# Mutating a nanobody against TsaE

The target is the tRNA threonylcarbamoyladenosine biosynthesis protein TsaE from Sphingomonadales.

Target sequence: MKEKRFTIIDEAAMHDFGAQLAGALKPGDWVAINGPLGAGKTVLCKAVIRHFGYTGEVSSPSYALVHHYDGAEMDFPIVHADLYRLSNIEDLEELGLDDGRDDCITLVEWAEKSGDYFGDADFELTVIPYGEGQRTVILLQRN

Starting nanobody, numbered sequentially: DVQLQASGGGSVQAGGSLRLSCVASQNISINNIMGWYRQVPGSQRERVALIGGDRTYYAGSVEGRFTISRDNAKNSIYLQMNNLKPEDSAVYYCRARVGEVYWGQGTQVTVSS

The two are predicted to dock like this:
């Protein structure tokens, strides 16, 4: 229903898009970020995390599945999950993503791996590689 | 530079109320995030409540008891603290992010049982 499409011409444009997306996010929001490996999902997550005050290195949390950004430098706490290596859905409960969900912004890469665990996302993005380094981002916004 | 002046701290018995005020030295856009942190000696500052535009955040330990509000005409934010507990005792700092982060000097809140 509230579908928007964006053409992202390069990595710098992905950073700008991520910063604009972050401007619409609030604690309690969860953001599903879908797309193939290497599509730029982590670049998008990095832009959001840095928008809210983080200055360190951001990488995919592929081994631990979850990274927390909740230090005093952060405007809002952020949880960054990457479900690429998720073996089965019951392992999601062990990640503790439901605890304190209303107090943070949750960014989930490979969110389709979670089935219905998170319910409807507040923002669902699909990143589609296109041409030489370009992306199409399809944004579905529930609120 | 933005200068932040916090006030309204004091001593109160458990169950009581206090209202903190923070005045900025210049106008700050309503969309810039401002708020309150608190610190007990020997611990890190912890986020208490933040406001920016129509967005608010409350730490789980204060939700339902504390209310942050903003009056841009007075360059001020406020923290209404109800049903105070001894665990709320701390120095409360005002914070604003305008490109960089700015901190006020803090105001002591002491809640006795």
């Amino acid at each position: 229903m509230k579908e928007k499409r964006f053409t992202i011409i390069d990595e710098a444009a992905m950073h700008d898009f991520g910063a604009q997306l972050a401007g619409a996010l609030k604690p309690g929001d969860w953001v599903a970020i879908n797309g193939p490996l290497g599509a730029g999902k982590t670049v998008l997550c990095k832009a959001v995390i840095r928008h809210f005050g983080y200055t360190g290195e951001v990488s995919s949390p592929s081994y631990a599945l979850v990274h927390h950004y909740d230090g005093a430098e952060m405007d809002f706490p952020i949880v960054h999950a990457d479900l690429y290596r998720l073996s089965n859905i019951e392992d999601l409960e062990e990640l503790g993503l439901d605890d304190g969900r209303d107090d943070c912004i949750t960014l989930v890469e490979w969110a389709e791996k979670s089935g219905d665990y998170f319910g409807d996302a507040d923002f669902e993005l699909t990143v589609i590689p296109y041409g030489e380094g370009q992306r199409t981002v399809i944004l579905l916004q529930r609120n | 530079d933005v200068q932040l002046q916090a006030s309204g701290g004091g001593s109160v018995q458990a169950g009581g109320s206090l209202r903190l005020s923070c005045v900025a030295s210049q106008n700050i856009s309503i969309n810039n995030i401002m708020g309150w942190y608190r610190q007990v000696p020997g611990s890190q500052r912890e986020r208490v409540a933040l406001i920016g535009g129509d967005r608010t955040y409350y730490a789980g330990s204060v939700e339902g008891r504390f209310t942050i509000s903003r009056d841009n005409a007075k360059n001020s934010i406020y923290l209404q603290m109800n049903n105070l507990k001894p665990e709320d005792s701390a120095v409360y700092y005002c914070r604003a992010r305008v490109g960089e982060v700015y901190w006020g000097q803090g105001t002591q809140v002491t809640v006795s049982s």

All structures and effects on binding are computed predictions, not measurements.

## Arginine 95 to lysine

Problem: Does mutating the binder's arginine 95 to lysine hurt binding?

Solution: Yes, predicted binding suffers. In CDR3, Arg95 hydrogen-bonds to the backbone of target Glu73 and forms a salt bridge with target Asp75. Lysine keeps the charge, but this design cannot be placed reliably, so the cause is unclear. The starting design remains the incumbent, the best so far.

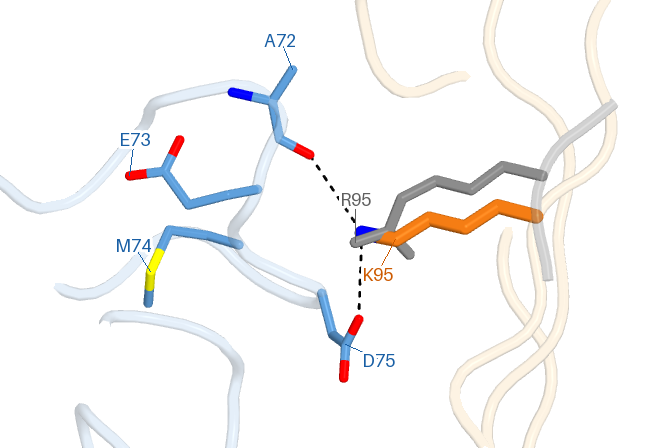
Arginine 95 to lysine near target Glu73 and Asp75, with the old side chain gray, the new one orange and target residues blue. Dashes in these pictures mark polar contacts in a single prediction; the text goes by what most predictions agree on, which may be fewer bonds.

## Tyrosine 57 to leucine

Problem: Does tyrosine 57 to leucine make the nanobody a weaker binder?

Solution: Yes, it is predicted to be weaker. Tyr57 in CDR2 rests against target Pro27, Phe76 and Pro77. The leucine design has no dependable pose, but this patch may prefer a flat ring. The incumbent stays.

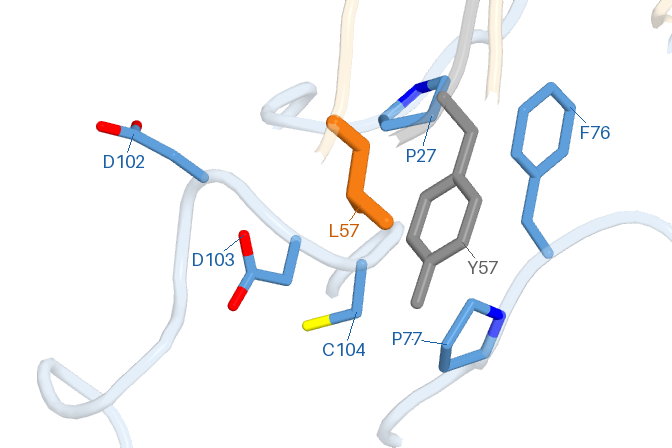
Tyrosine 57 to leucine near target Pro27, Phe76 and Pro77.

## Arginine 55 to isoleucine

Problem: Does arginine 55 to isoleucine strengthen binding?

Solution: No, modelled binding weakens. Arg55 in CDR2 hydrogen-bonds to the backbone of target Leu25 and lies along target Lys26 and Phe76. Short, branched isoleucine may cover less of that surface, though its placement is uncertain.

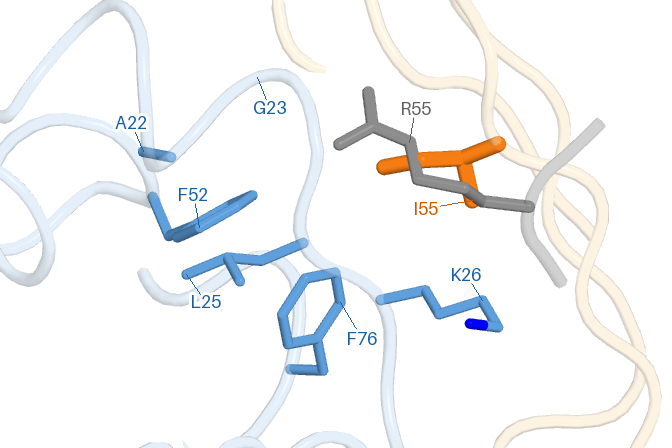
Arginine 55 to isoleucine near target Leu25, Lys26 and Phe76.

## Arginine 55 to phenylalanine, tyrosine 58 to phenylalanine

Problem: How do arginine 55 to phenylalanine and tyrosine 58 to phenylalanine affect affinity?

Solution: Predicted affinity decreases. Phenylalanine cannot reproduce arginine's hydrogen bond to target Leu25, while Tyr58 in CDR2 has no consistent target contact to lose. Without a trustworthy structure or separate tests, neither mutation takes the blame.

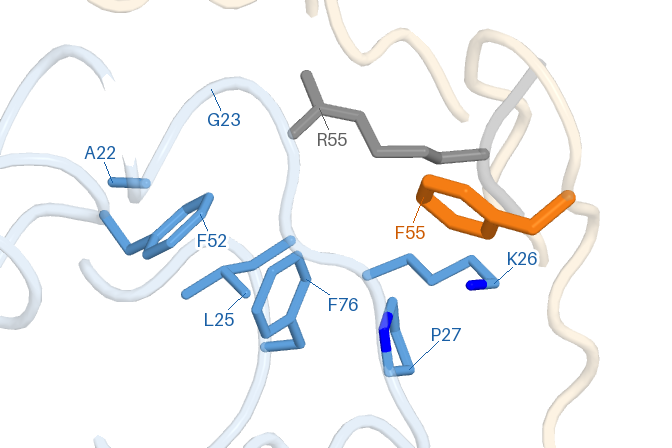
Arginine 55 to phenylalanine near target Leu25, Lys26 and Phe76.

## Threonine 56 to aspartate

Problem: Should threonine 56 to aspartate be avoided?

Solution: Not necessarily; it is predicted to be about neutral, although the pose is uncertain. Thr56 in CDR2 only grazes target Pro27, so there may be little to lose. The incumbent stays.

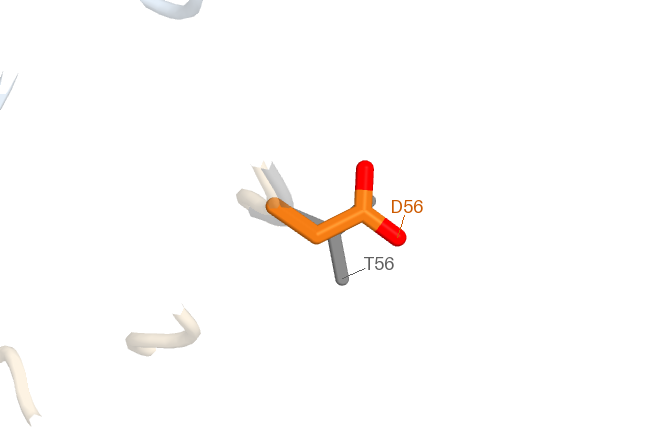
Threonine 56 to aspartate, with no target residue near enough to draw.

## Leucine 50 to serine

Problem: Does leucine 50 to serine hurt binding?

Solution: No, it is predicted to help. Leu50 in CDR2 sits against target Asp75 and Phe76. Serine still touches Phe76 and adds a hydrogen bond to the Asp75 backbone, suggesting that a small hydroxyl side chain suits this target loop. This design becomes the incumbent.

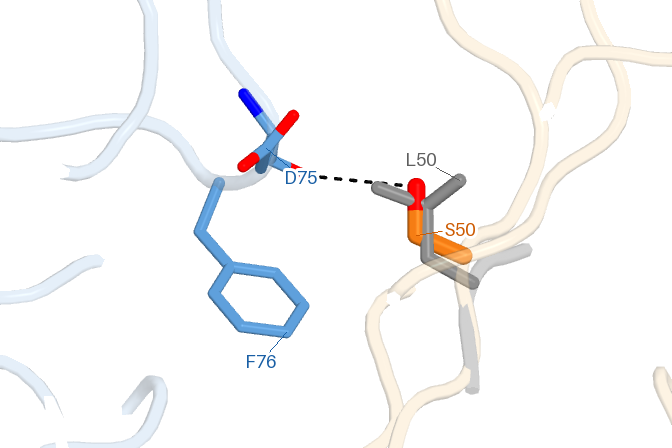
Leucine 50 to serine near target Asp75 and Phe76.

## Isoleucine 33 to leucine, arginine 55 to proline

Problem: Do isoleucine 33 to leucine and arginine 55 to proline make a weaker binder?

Solution: Yes, far weaker by prediction. Ile33 in CDR1 touches target Phe52, Asp75 and Phe76. Leucine changes that shape, while proline removes the side chain reaching target Leu25 and Lys26 and may distort CDR2. No reliable pose emerges, and either mutation could be responsible.

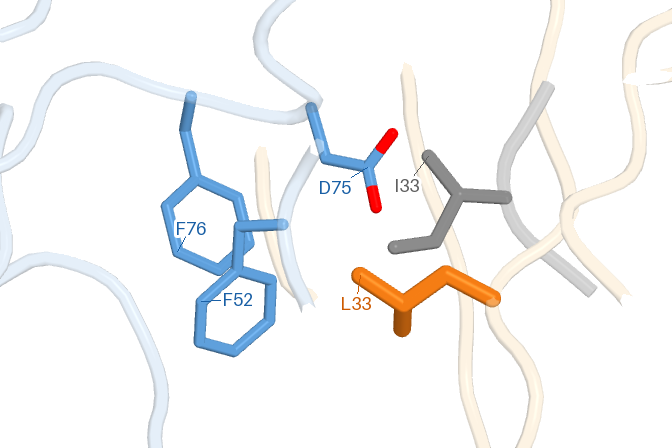
Isoleucine 33 to leucine near target Phe52, Asp75 and Phe76.

## Serine 50 to threonine, arginine 95 to lysine

Problem: Do serine 50 to threonine and arginine 95 to lysine strengthen binding?

Solution: Yes, predicted binding strengthens greatly. Binder Thr50 keeps the bond to the backbone of target Asp75 but loses contact with target Phe76. Binder Lys95 retains arginine's interactions and adds a hydrogen bond to the backbone of target Ala72. Elsewhere, binder Arg55 gains a bond to the backbone of target Gly23.

Lysine alone is unfavorable in the starting design, so its effect may depend on the residue at position 50. Both mutations enter the new incumbent.

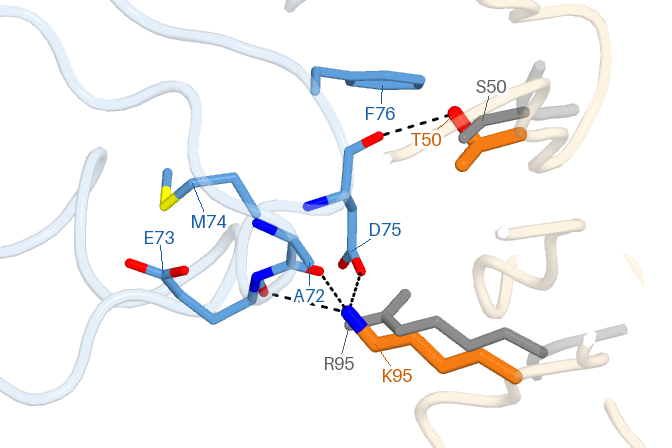
Serine 50 to threonine and arginine 95 to lysine beside target Ala72 through Phe76.

## Arginine 55 to tryptophan, arginine 97 to histidine

Problem: What do arginine 55 to tryptophan and arginine 97 to histidine do to affinity?

Solution: Computed affinity increases. Binder Trp55 gives up arginine's hydrogen bonds to the target backbone but covers target Lys26, Pro27 and Phe76, a plausible seat for a broad ring. In CDR3, His97 trades a salt bridge with target Asp75 and a backbone bond to target Glu73 for a hydrogen bond to Asp75 and contact with target Phe52. The credit cannot be divided, and the pair joins the incumbent.

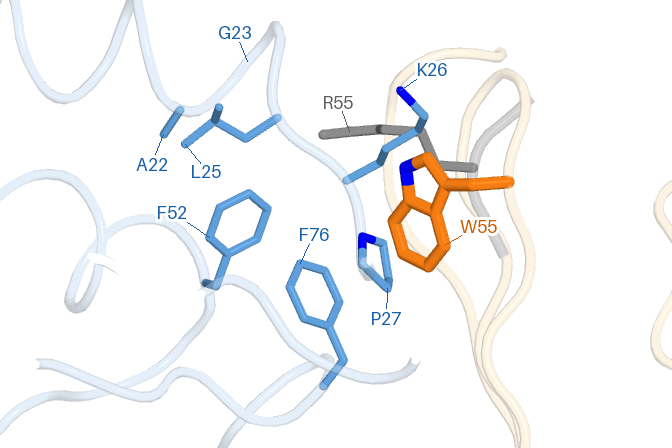
Arginine 55 to tryptophan near target Lys26, Pro27 and Phe76.

## Tryptophan 55 to arginine, lysine 95 to histidine

Problem: Should tryptophan 55 to arginine with lysine 95 to histidine be avoided?

Solution: Yes, predicted binding drops sharply. The binder loses its ring against target Pro27, and histidine, shorter and mostly neutral, probably cannot replace lysine's salt bridge with target Asp75. The new pose is too uncertain to confirm either explanation.

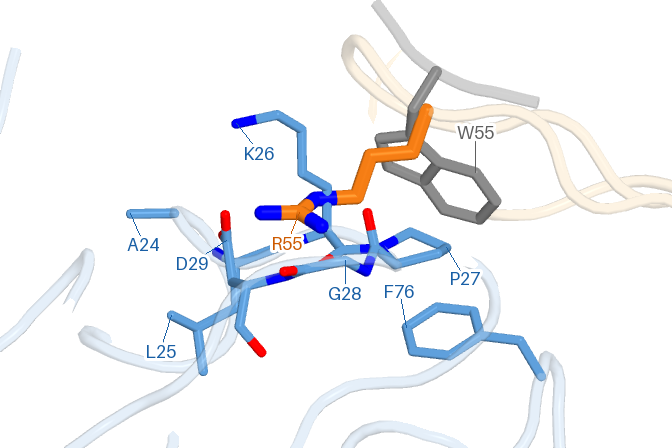
Tryptophan 55 to arginine, laid onto the earlier design's pose, near target Lys26, Pro27 and Phe76.

## Tyrosine 57 to lysine, tyrosine 58 to phenylalanine

Problem: Do tyrosine 57 to lysine and tyrosine 58 to phenylalanine hurt binding?

Solution: Yes, modelled binding suffers badly. The incumbent's Tyr57 lies against target Phe76, Pro77 and Asp103, whereas its Tyr58 makes no lasting contact. Losing the ring at 57 is the likelier cause, but the mutations come together and yield no credible pose.

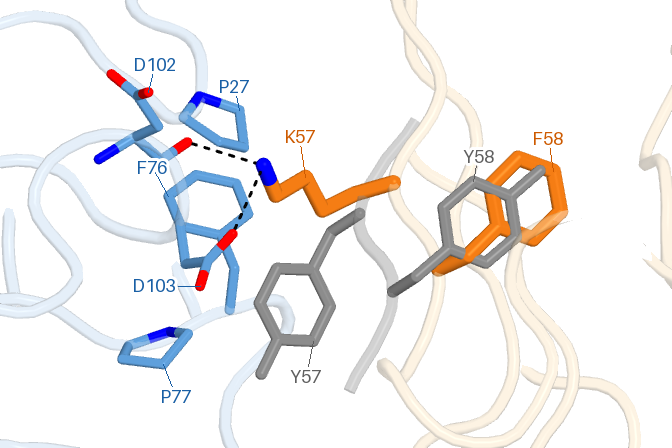
Tyrosine 57 to lysine and tyrosine 58 to phenylalanine, with target Phe76, Pro77 and Asp103.

## Isoleucine 33 to valine, tyrosine 57 to phenylalanine

Problem: Do isoleucine 33 to valine and tyrosine 57 to phenylalanine make a weaker binder?

Solution: No, predicted binding is essentially unchanged. Binder Val33 still touches target Asp75 but no longer reaches target Phe52. Binder Phe57 keeps tyrosine's contacts, suggesting that the hydroxyl is dispensable. The incumbent stays.

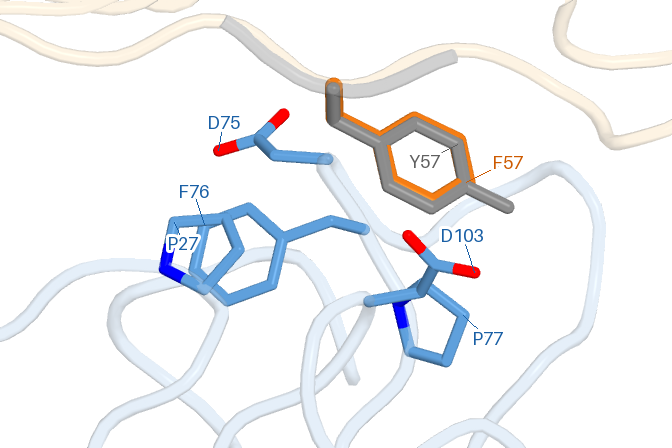
Tyrosine 57 to phenylalanine near target Phe76, Pro77 and Asp103.

## Threonine 50 to leucine, lysine 95 to arginine

Problem: Do threonine 50 to leucine and lysine 95 to arginine strengthen binding?

Solution: No, predicted binding gets much weaker. Binder Arg95 keeps the salt bridge with target Asp75, but leucine loses threonine's bond to that residue's backbone. Binder Tyr57 also slips off target Phe76 and Pro77, so the bulkier pair may shift how the nanobody sits.

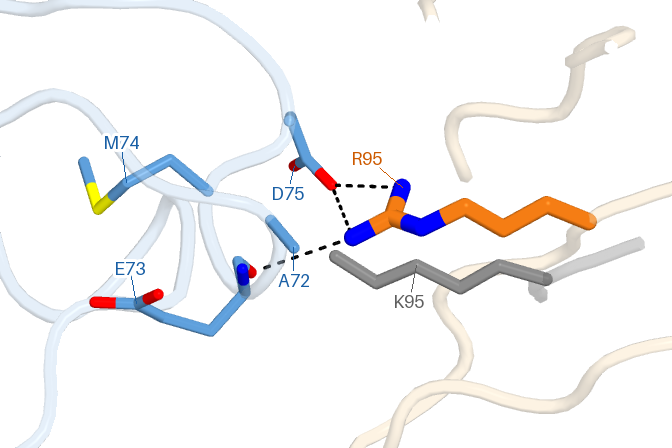
Lysine 95 to arginine beside target Ala72 through Asp75.

## Isoleucine 33 to histidine, histidine 97 to serine

Problem: How do isoleucine 33 to histidine and histidine 97 to serine affect affinity?

Solution: Computed affinity falls steeply. Binder His33 keeps isoleucine's contacts and adds a hydrogen bond to target Asp75, but binder Ser97 loses steady contact with target Phe52 and Asp75. The lost contacts at 97, a polar group at 33, or both may be responsible.

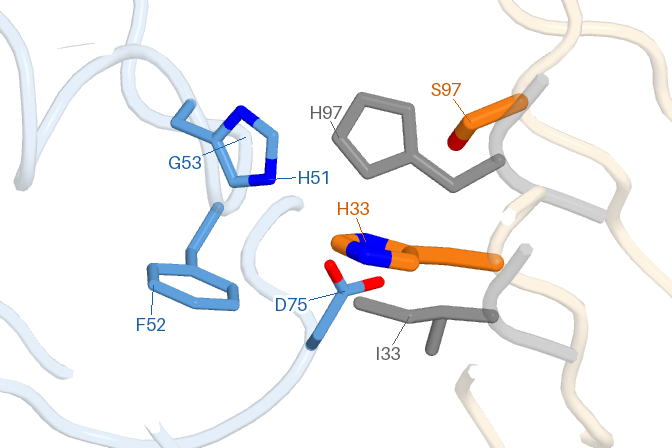
Isoleucine 33 to histidine and histidine 97 to serine near target Phe52 and Asp75.

## Tyrosine 57 to histidine

Problem: Should tyrosine 57 to histidine be avoided?

Solution: Not necessarily; the predicted effect is about neutral. Histidine preserves the contacts with target Phe76, Pro77 and Asp103, again suggesting that a ring is what matters. Its added hydrogen bond to the Asp103 backbone brings no clear gain, and the incumbent stays.

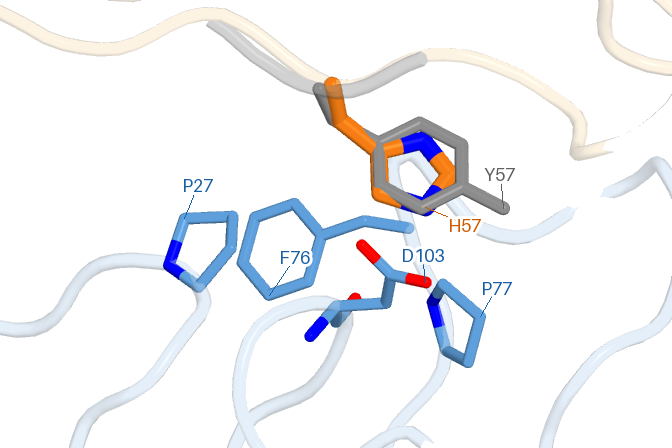
Tyrosine 57 to histidine near target Phe76, Pro77 and Asp103.

## Isoleucine 33 to asparagine

Problem: Does isoleucine 33 to asparagine hurt binding?

Solution: Yes, binding is expected to suffer. Asparagine gains a hydrogen bond to target Asp75 but leaves target Phe52, and binder His97 no longer packs against Asp75. The valine design also loses Phe52 without an overall penalty, so polarity at 33 seems the likelier problem.

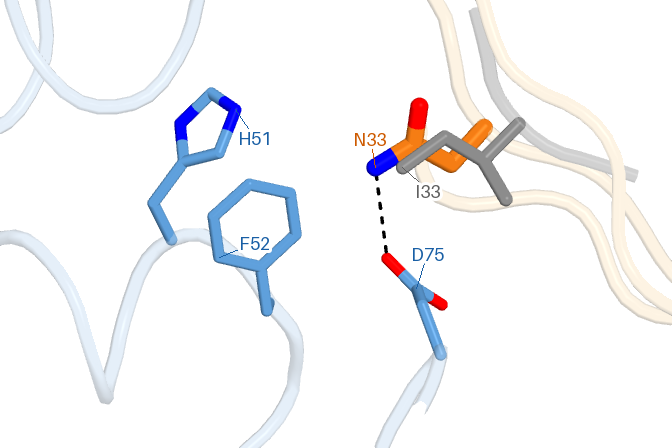
Isoleucine 33 to asparagine near target Phe52 and Asp75.

## Tryptophan 55 to arginine, histidine 97 to glutamate

Problem: Do tryptophan 55 to arginine and histidine 97 to glutamate make a weaker binder?

Solution: Yes, a far weaker one is predicted. Both mutations remove rings that touch the target, and glutamate may repel target Asp75, to which histidine hydrogen-bonds. With no secure placement for this design, these explanations remain tentative.

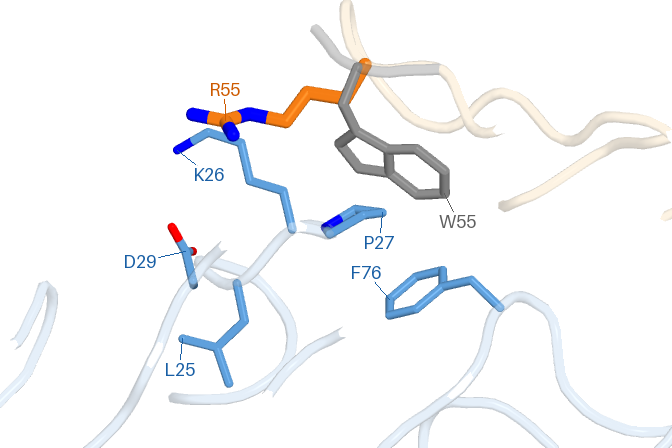
Tryptophan 55 to arginine, laid onto the earlier design's pose, near target Leu25, Lys26 and Phe76.

## What TsaE wants from a binder

The best design overall combines leucine 50 to threonine, arginine 55 to tryptophan, arginine 95 to lysine and arginine 97 to histidine. Its interface is modelled confidently, and it is predicted to bind far better than the starting nanobody.

Final sequence: DVQLQASGGGSVQAGGSLRLSCVASQNISINNIMGWYRQVPGSQRERVATIGGDWTYYAGSVEGRFTISRDNAKNSIYLQMNNLKPEDSAVYYCKAHVGEVYWGQGTQVTVSS

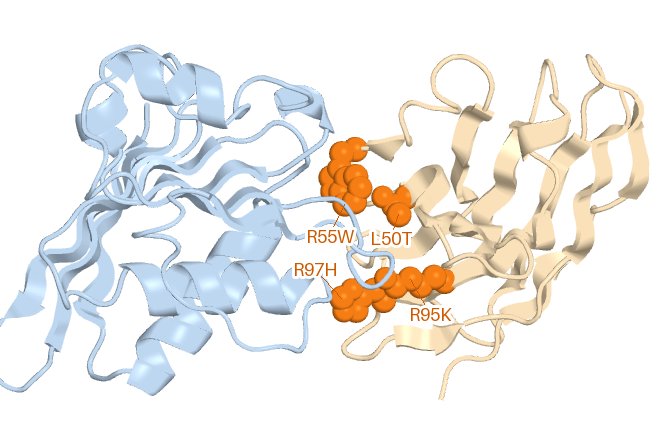
The final complex, with the target pale blue, the binder pale orange and side chains that differ from the start as orange spheres.

The predictions favor a binder that grips the target loop from Gly71 to Pro77, especially Asp75. The binder's framework residues Tyr37 and Arg47, never mutated here, hydrogen-bond to that loop's backbone. A small hydroxyl side chain at binder position 50 does likewise, and does best as threonine paired with Lys95, whose charge complements target Asp75.

Around this polar core, the predictions favor rings. Binder Trp55 and His97, beneficial as a pair, cover target Pro27 and Phe52 respectively. Binder position 57 accepts tyrosine, phenylalanine or histidine against target Phe76 and Pro77, while position 33 suits nonpolar isoleucine or valine.

On the binder, the predictions argue against leucine at 50, nonaromatic residues at 57 and polar ones at 33. Histidine at 95 and serine or glutamate at 97 also look unfavorable, though each appears only alongside another mutation. An extra hydrogen bond does not by itself ensure better predicted binding, and a mutation that fails alone may still belong in a favorable combination.